Designing a minibinder for a Paenibacillus DUF1871 protein

A tryptophan sits in a loop of the target, between a histidine and an isoleucine. Around it lies the binding site, a stretch of strands, loops and a little helix that mixes hydrophobic side chains with many acidic ones. The target is a DUF1871 domain-containing protein from Paenibacillus, and the sequence here may be just one domain of it.

Target: MSIIQIITTWDPQNLMTHAPDDEYDYEAKRIENCMIFVESEEDLSERIKQVFFEQFGDDFTKSLEECLKIAKQIIVSDFIINVKVNNKKIYLIEGRKYKFKFNDPEISFNNMIAEVMHIHWIDEDNGENLFYIYVREQKEDYLISVDELLEINNAF

Starting binder, 66 residues: KVNKKKLREIFQKQAAKGEQYTPEIQQMIKDFLDNIDNMTDQEVMDQVEDIMEAMAEQRRQQMAQQ

Modelled complex:
């Protein structure tokens, strides 16, 4: 399951009967790009509503409550990784590329783009995690602790 | 590849939780900490995965009993 599959199944503009399979790709990509900035289900619901209102204007008639249902469905999905980096809660998308900045600037892959392959929770209450990341530039897998990180940013 | 110093610190903290974990998990953590300096990076990654899966299973069983 992916964000585009959730959005397409939702079909808030009633377009999928006769539209190309990629009808909502633009909206879904905008939602994917904002996920790292999302602070809560409520925040995501507002961003979903904003994305669709900007694209469809008054033709988008779904309420914030309906957007909240979709936001909740996204955030609880297995492909969403919730971590705390420098006391900031962020949502990452599994398999998506991000730029990783480390507290130690001498790490050979600092500021490089990597994919999060797997994550393990050590302490759910404190958000402590181990990341398995793949750094394509080096062709290397790394096991890192989230507390080694200064920040994670979109790769674009 | 792994940061053994960081992993040792993390799992020493978990070992200090003692009986919050089953005896099997306590032993896995102890074995890991005793051997980590002599393990290859792949062996470390494999053992961490095993420990974390066992911890996750314990949490699921505890939630089901509540």
């Amino acid at each position: 399951m992916s964000i585009i599959q959730i959005i397409t199944t939702w079909d808030p503009q009633n377009l999928m009967t006769h539209a190309p399979d990629d009808e909502y790709d633009y909206e879904a990509k905008r939602i994917e790009n904002c996920m790292i900035f999302v602070e809560s289900e409520e925040d995501l619901s507002e961003r979903i509503k904003q994305v669709f209102f900007e694209q469809f204007g008054d033709d988008f008639t779904k309420s914030l409550e309906e957007c909240l249902k979709i936001a909740k469905q996204i955030i609880v999905s297995d492909f969403i990784i919730n971590v705390k980096v420098n006391n900031k809660k962020i949502y990452l998308i599994e398999g998506r590329k991000y730029k990783f900045k480390f507290n130690d600037p001498e790490i050979s892959f600092n500021n490089m783009i990597a994919e999060v392959m797997h994550i393990h929770w050590i302490d759910e209450d404190n958000g402590e995690n181990l990341f398995y990341i793949y750094v394509r530039e080096q062709k290397e897998d790394y096991l890192i602790s989230v507390d080694e990180l200064l920040e994670i940013n979109n790769a674009f | 590849k792994v940061n053994k110093k960081k992993l040792r610190e993390i799992f020493q903290k978990q070992a200090a939780k003692g009986e919050q974990y089953t005896p099997e998990i306590q032993q896995m953590i102890k074995d890991f900490l005793d051997n980590i300096d002599n393990m290859t990076d792949q062996e470390v990654m494999d053992q961490v995965e095993d420990i974390m899966e066992a911890m996750a299973e314990q949490r699921r069983q505890q939630m089901a009993q509540q």

Every structure and binding outcome described here comes from computational prediction, not measurement. The binder meets the target through its N-terminal loop and its first and third helices. Each candidate is made from the baseline, the best design so far, and compared with it. Changes are always in the binder, and the partners they touch belong to the target.

Candidate 1. The changes are Lys6→Arg, Phe11→Asp and Val48→Thr. In the first helix, Lys6 lies against Ser145 and Glu148 and forms a salt bridge with Asp147, while Phe11 grazes Leu130. Val48, in the third helix, rests on Leu143. The predicted outcome is a decline in binding. No reliable pose emerges. Making hydrophobic positions polar may be costly, but the three effects cannot be separated.

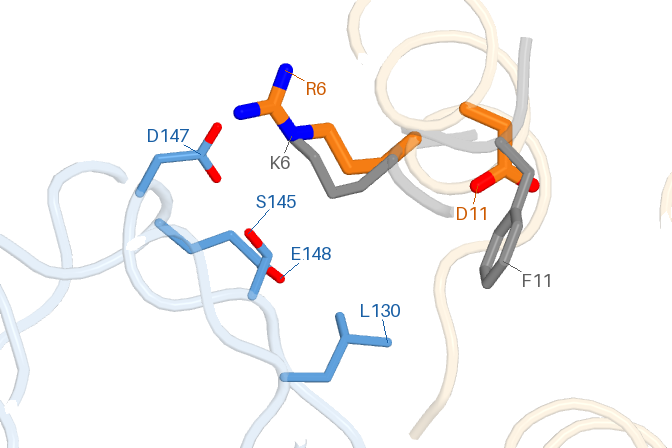
Lys6→Arg and Phe11→Asp overlaid on the baseline pose near target Leu130, Ser145, Asp147 and Glu148, with old side chains gray, new ones orange and target residues blue. The close-ups each come from a single predicted structure, whose polar contacts are dashed; the discussion ignores those that don't recur across predictions.

Candidate 2. Lys13→Arg alters a first-helix residue that forms a salt bridge with Glu128. The modelled effect is neutral, and the baseline stays. Arginine makes the same bridge, so one cation apparently stands in for the other.

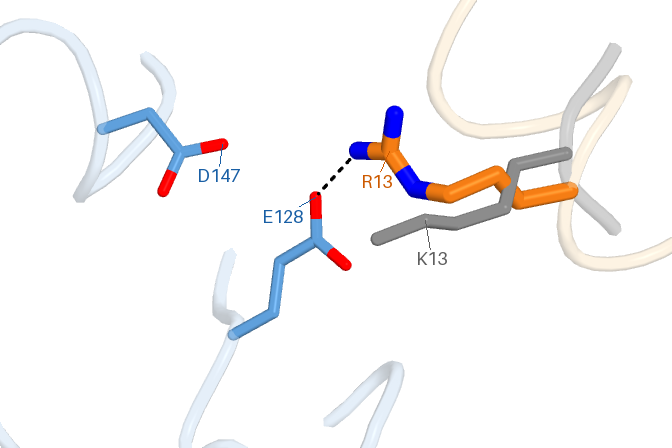
Lys13→Arg with target Glu128 and Asp147.

Candidate 3. The binder is changed by Lys1→Tyr, Met45→Ile and Met52→Leu. Lys1 lies along Glu140 and Tyr142, its backbone hydrogen-bonded to those of Asp141 and Leu143. In the third helix, Met45 touches Tyr132 and Leu143, and Met52 touches His120 and Ile122. Impaired binding is predicted, with no dependable placement. The lost charge or the branched replacements for flexible methionine could be responsible.

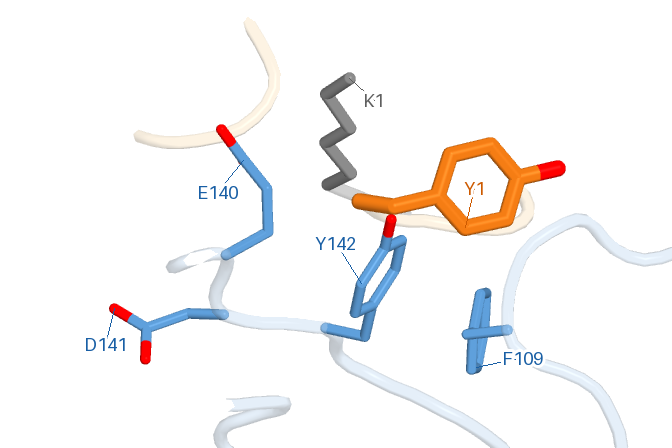
Lys1→Tyr overlaid on the baseline pose near target Glu140, Asp141 and Tyr142.

Candidate 4. Here the changes are Lys1→Arg, Ile10→Lys and Glu49→Met. Lys1 lies along the strand at Glu140 to Leu143, Ile10 of the first helix leans on Ile122, and Glu49 of the third brushes His120. Grafting these onto the baseline loosens its predicted grip. The pose becomes uncertain. A charge beside hydrophobic Ile122 is one suspect, though it is not tested alone.

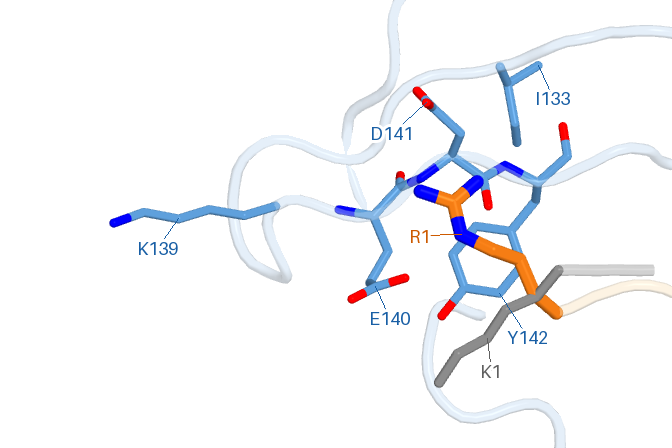
Lys1→Arg overlaid on the baseline pose near target Lys139, Glu140, Asp141 and Tyr142.

Candidate 5. Val2→Ile enlarges a loop residue that rests on Leu143. Of the two designs, the baseline is the better predicted binder. The variant has no trustworthy pose, perhaps because there is little room for an extra carbon beside the backbone pairing.

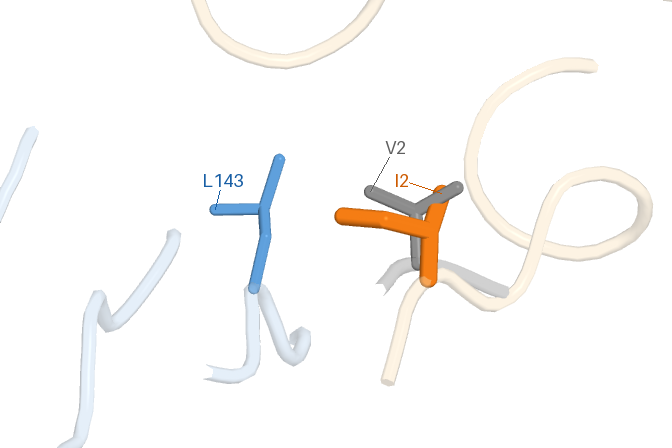
Val2→Ile overlaid on the baseline pose beside target Leu143.

Candidate 6. The changes are Gly18→Ala, Glu49→Ser and Met52→Ala. Gly18, in the first helix, has no lasting target contact; Glu49 brushes His120, and Met52 touches His120 and Ile122. The predicted outcome is a large improvement, and this becomes the baseline. Ala18 makes no steady contact either, Ser49 still brushes His120, and Ala52 keeps His120 but leaves Ile122. The binder's Phe11 and Met55 now reach Ile122, and its Gln14 hydrogen-bonds to Asp123. Smaller side chains may let the target loop settle between the helices, and alanine favors a helix more than glycine does, but no one change can claim the gain.

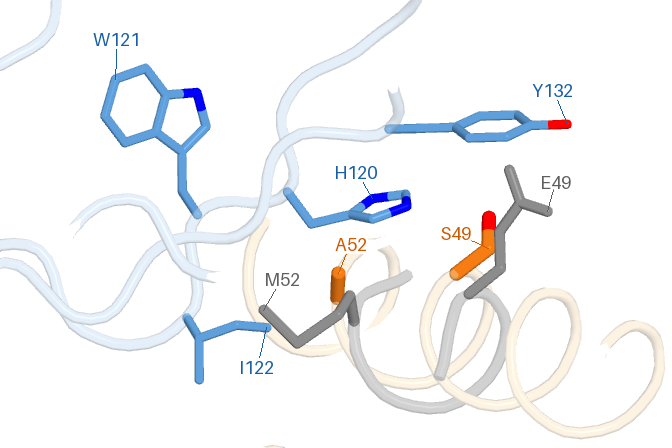
Met52→Ala and Glu49→Ser with target His120, Trp121, Ile122 and Tyr132.

Candidate 7. Met45→Gln replaces a side chain that now nestles against Tyr142 and Leu143. The computed effect is strongly unfavorable, and no clear pose remains. Glutamine is similar in length, which suggests that its polar amide suits this patch poorly.

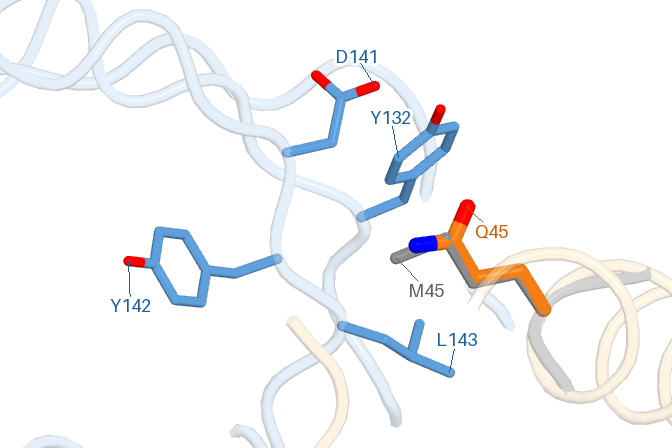
Met45→Gln overlaid on the baseline pose near target Tyr132, Asp141, Tyr142 and Leu143.

Candidate 8. The binder is changed by Phe11→His, at the ring that now contacts Ile122. What follows is a severe predicted impairment, without a settled pose. Histidine is smaller and more polar, and probably covers an isoleucine less well.

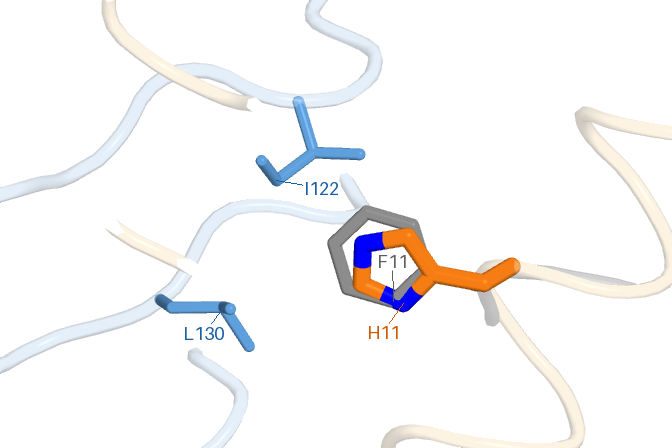
Phe11→His overlaid on the baseline pose near target Ile122 and Leu130.

Candidate 9. Val48→Ala trims a residue that touches both His120 and Leu143. This greatly loosens the modelled grip, and the binder cannot be placed reliably. Valine's methyl groups likely fill space that alanine leaves empty.

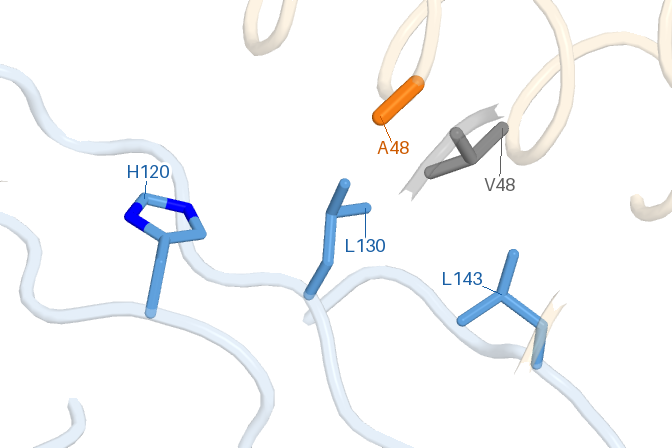
Val48→Ala with target His120, Leu130 and Leu143.

Candidate 10. Lys1→Leu alters the residue lying along Glu140 and Tyr142. Between baseline and variant, the prediction favors the baseline by far. The variant's pose is unresolved. Leucine could make the same backbone hydrogen bonds, so lysine's charge or slender shape probably matters beside this acidic strand.

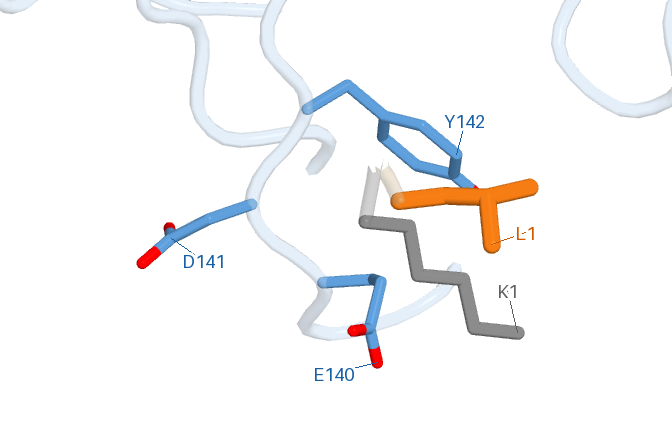
Lys1→Leu overlaid on the baseline pose near target Glu140, Asp141 and Tyr142.

Candidate 11. The changes are Lys1→Arg, Ala52→Leu and Arg59→Lys. Lys1 pairs with the target strand, Ala52 touches His120, and Arg59, in the third helix, hydrogen-bonds to the backbone of Trp121. The predicted outcome is a steep decline, with no credible pose. Restored bulk at position 52 may crowd the target, but either charge-preserving change could also contribute.

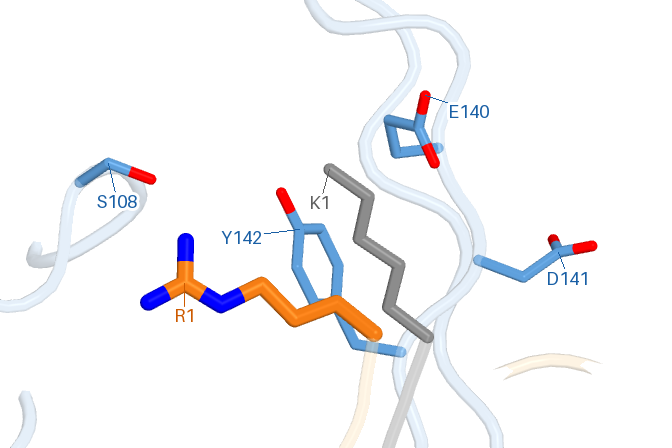
Lys1→Arg with target Ser108, Glu140, Asp141 and Tyr142.

Candidate 12. Arg59→Gln replaces the side chain bonded to the Trp121 backbone. There is essentially no predicted effect, and the baseline stays. Gln59 has no persistent contact. The binder's Met45 gains Tyr132, while its Val2 loses Leu143 and its Met55 loses Ile122. The hydrogen bond appears dispensable.

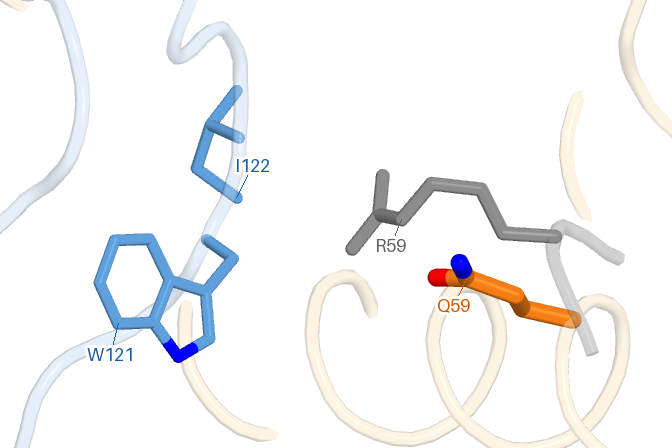
Arg59→Gln with target Trp121 and Ile122.

Candidate 13. The binder is changed by Lys13→Arg, now in the background from candidate 6, where the lysine both lies against Glu128 and forms a salt bridge with it. Enhanced binding is predicted, and this becomes the baseline. Arg13 keeps the bridge and reaches Asn126, and the binder's Gln14 settles against Asp123. Its Val2 and Met45 lose Leu143, and its Met55 loses Ile122. Arginine's broader tip may fit the rearranged interface, which would explain why the same change is neutral in candidate 2.

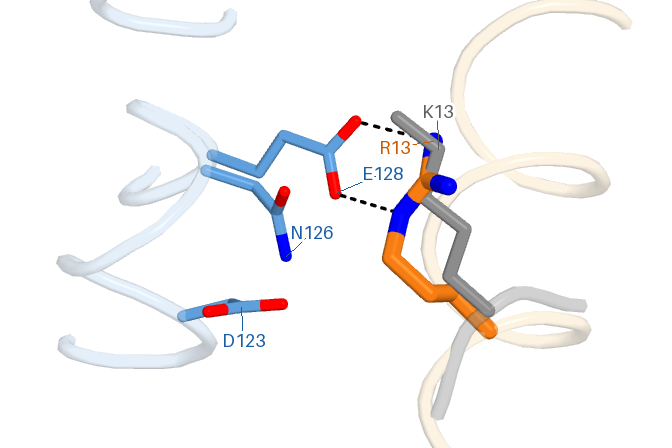
Lys13→Arg with target Asp123, Asn126 and Glu128.

Candidate 14. Leu7→Val shortens a first-helix residue seated on Leu130 and Leu143. The change sharply weakens the predicted grip. Val7 loses Leu130 and only skims Leu143. New contacts from binder Lys6 to Glu148, Ile10 to Ile122 and Arg13 to Glu128 do not compensate, so leucine's reach seems necessary.

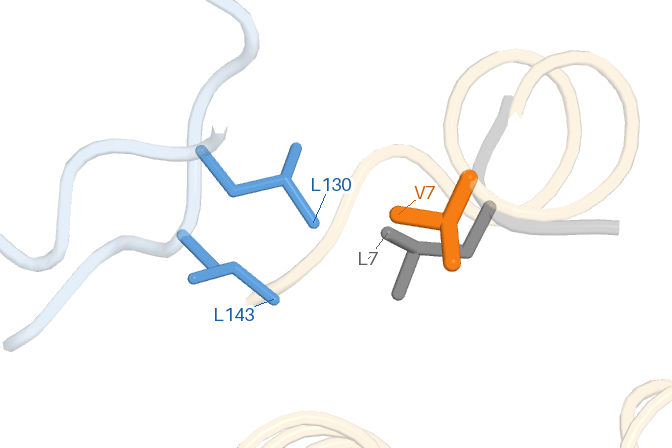
Leu7→Val with target Leu130 and Leu143.

Candidate 15. Arg13→Met replaces the residue touching Asn126 and bridging to Glu128. Of the two designs, the baseline is expected to bind much better. The variant finds no convincing pose. Methionine is long but uncharged, which points to the lost salt bridge.

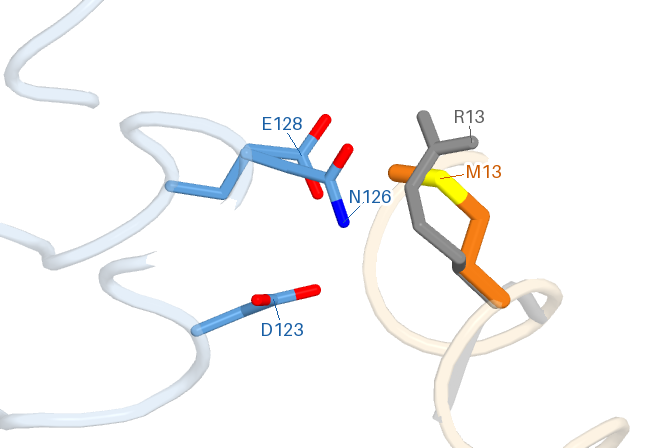
Arg13→Met overlaid on the baseline pose near target Asp123, Asn126 and Glu128.

Candidate 16. The change is Arg13→His, at the same contact with Asn126 and Glu128. The computed outcome is a large decline, and the pose is again uncertain. Histidine is short and mostly neutral, so polarity alone is probably not enough.

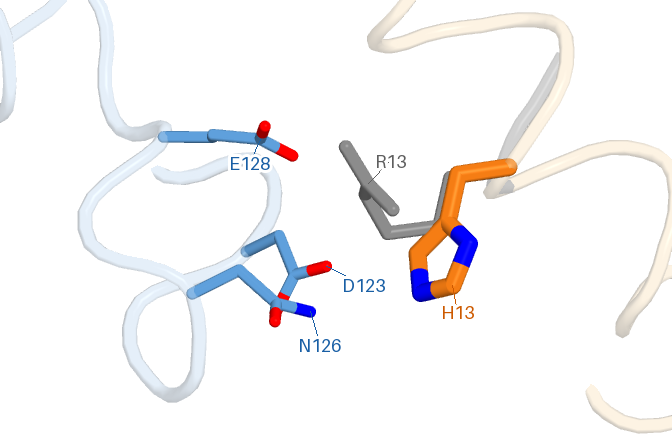
Arg13→His overlaid on the baseline pose near target Asp123, Asn126 and Glu128.

Candidate 17. Lys17→Glu reverses the charge of a first-helix residue paired with Asp123. The predicted effect is highly unfavorable, with no firm placement. Attraction has presumably turned into repulsion.

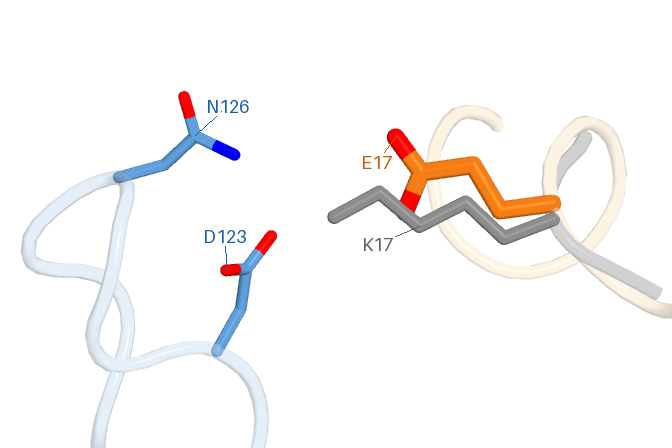
Lys17→Glu overlaid on the baseline pose near target Asp123 and Asn126.

The best design is candidate 13, carrying Lys13→Arg, Gly18→Ala, Glu49→Ser and Met52→Ala. It is predicted to bind far better than the starting binder, and its interface is modelled with confidence.

Final binder: KVNKKKLREIFQRQAAKAEQYTPEIQQMIKDFLDNIDNMTDQEVMDQVSDIAEAMAEQRRQQMAQQ

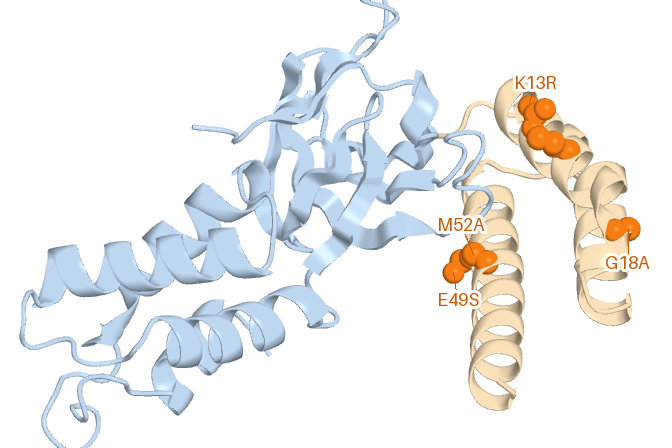
The final complex, with the target pale blue, the binder pale orange and side chains that differ from the start as orange spheres.

For this target, the predictions favor a closely fitted hydrophobic center: binder Leu7 on Leu130 and Leu143, Phe11 on Ile122, and Val48 on His120 and Leu143. Methionine is preferred to glutamine at position 45, although its closest partner is now Asp141. Small residues at 49 and 52, facing His120, are favored together with Ala18, but only as a set.

Around that center, the predictions favor long cations facing the target's acids: Arg13 at Glu128, Lys17 at Asp123 and Lys1 beside Glu140, where the binder's backbone also pairs with the strand. Lys6 at Asp147 and Gln14's hydrogen bond to Asp123 complete the rim, though neither is tested alone, and position 59 tolerates glutamine. The predictions argue against shrinking positions 7 or 48, making 11 or 45 polar, removing the positive charge at 1 or 13, placing an acid at 17 and, on evidence from the starting design, enlarging Val2.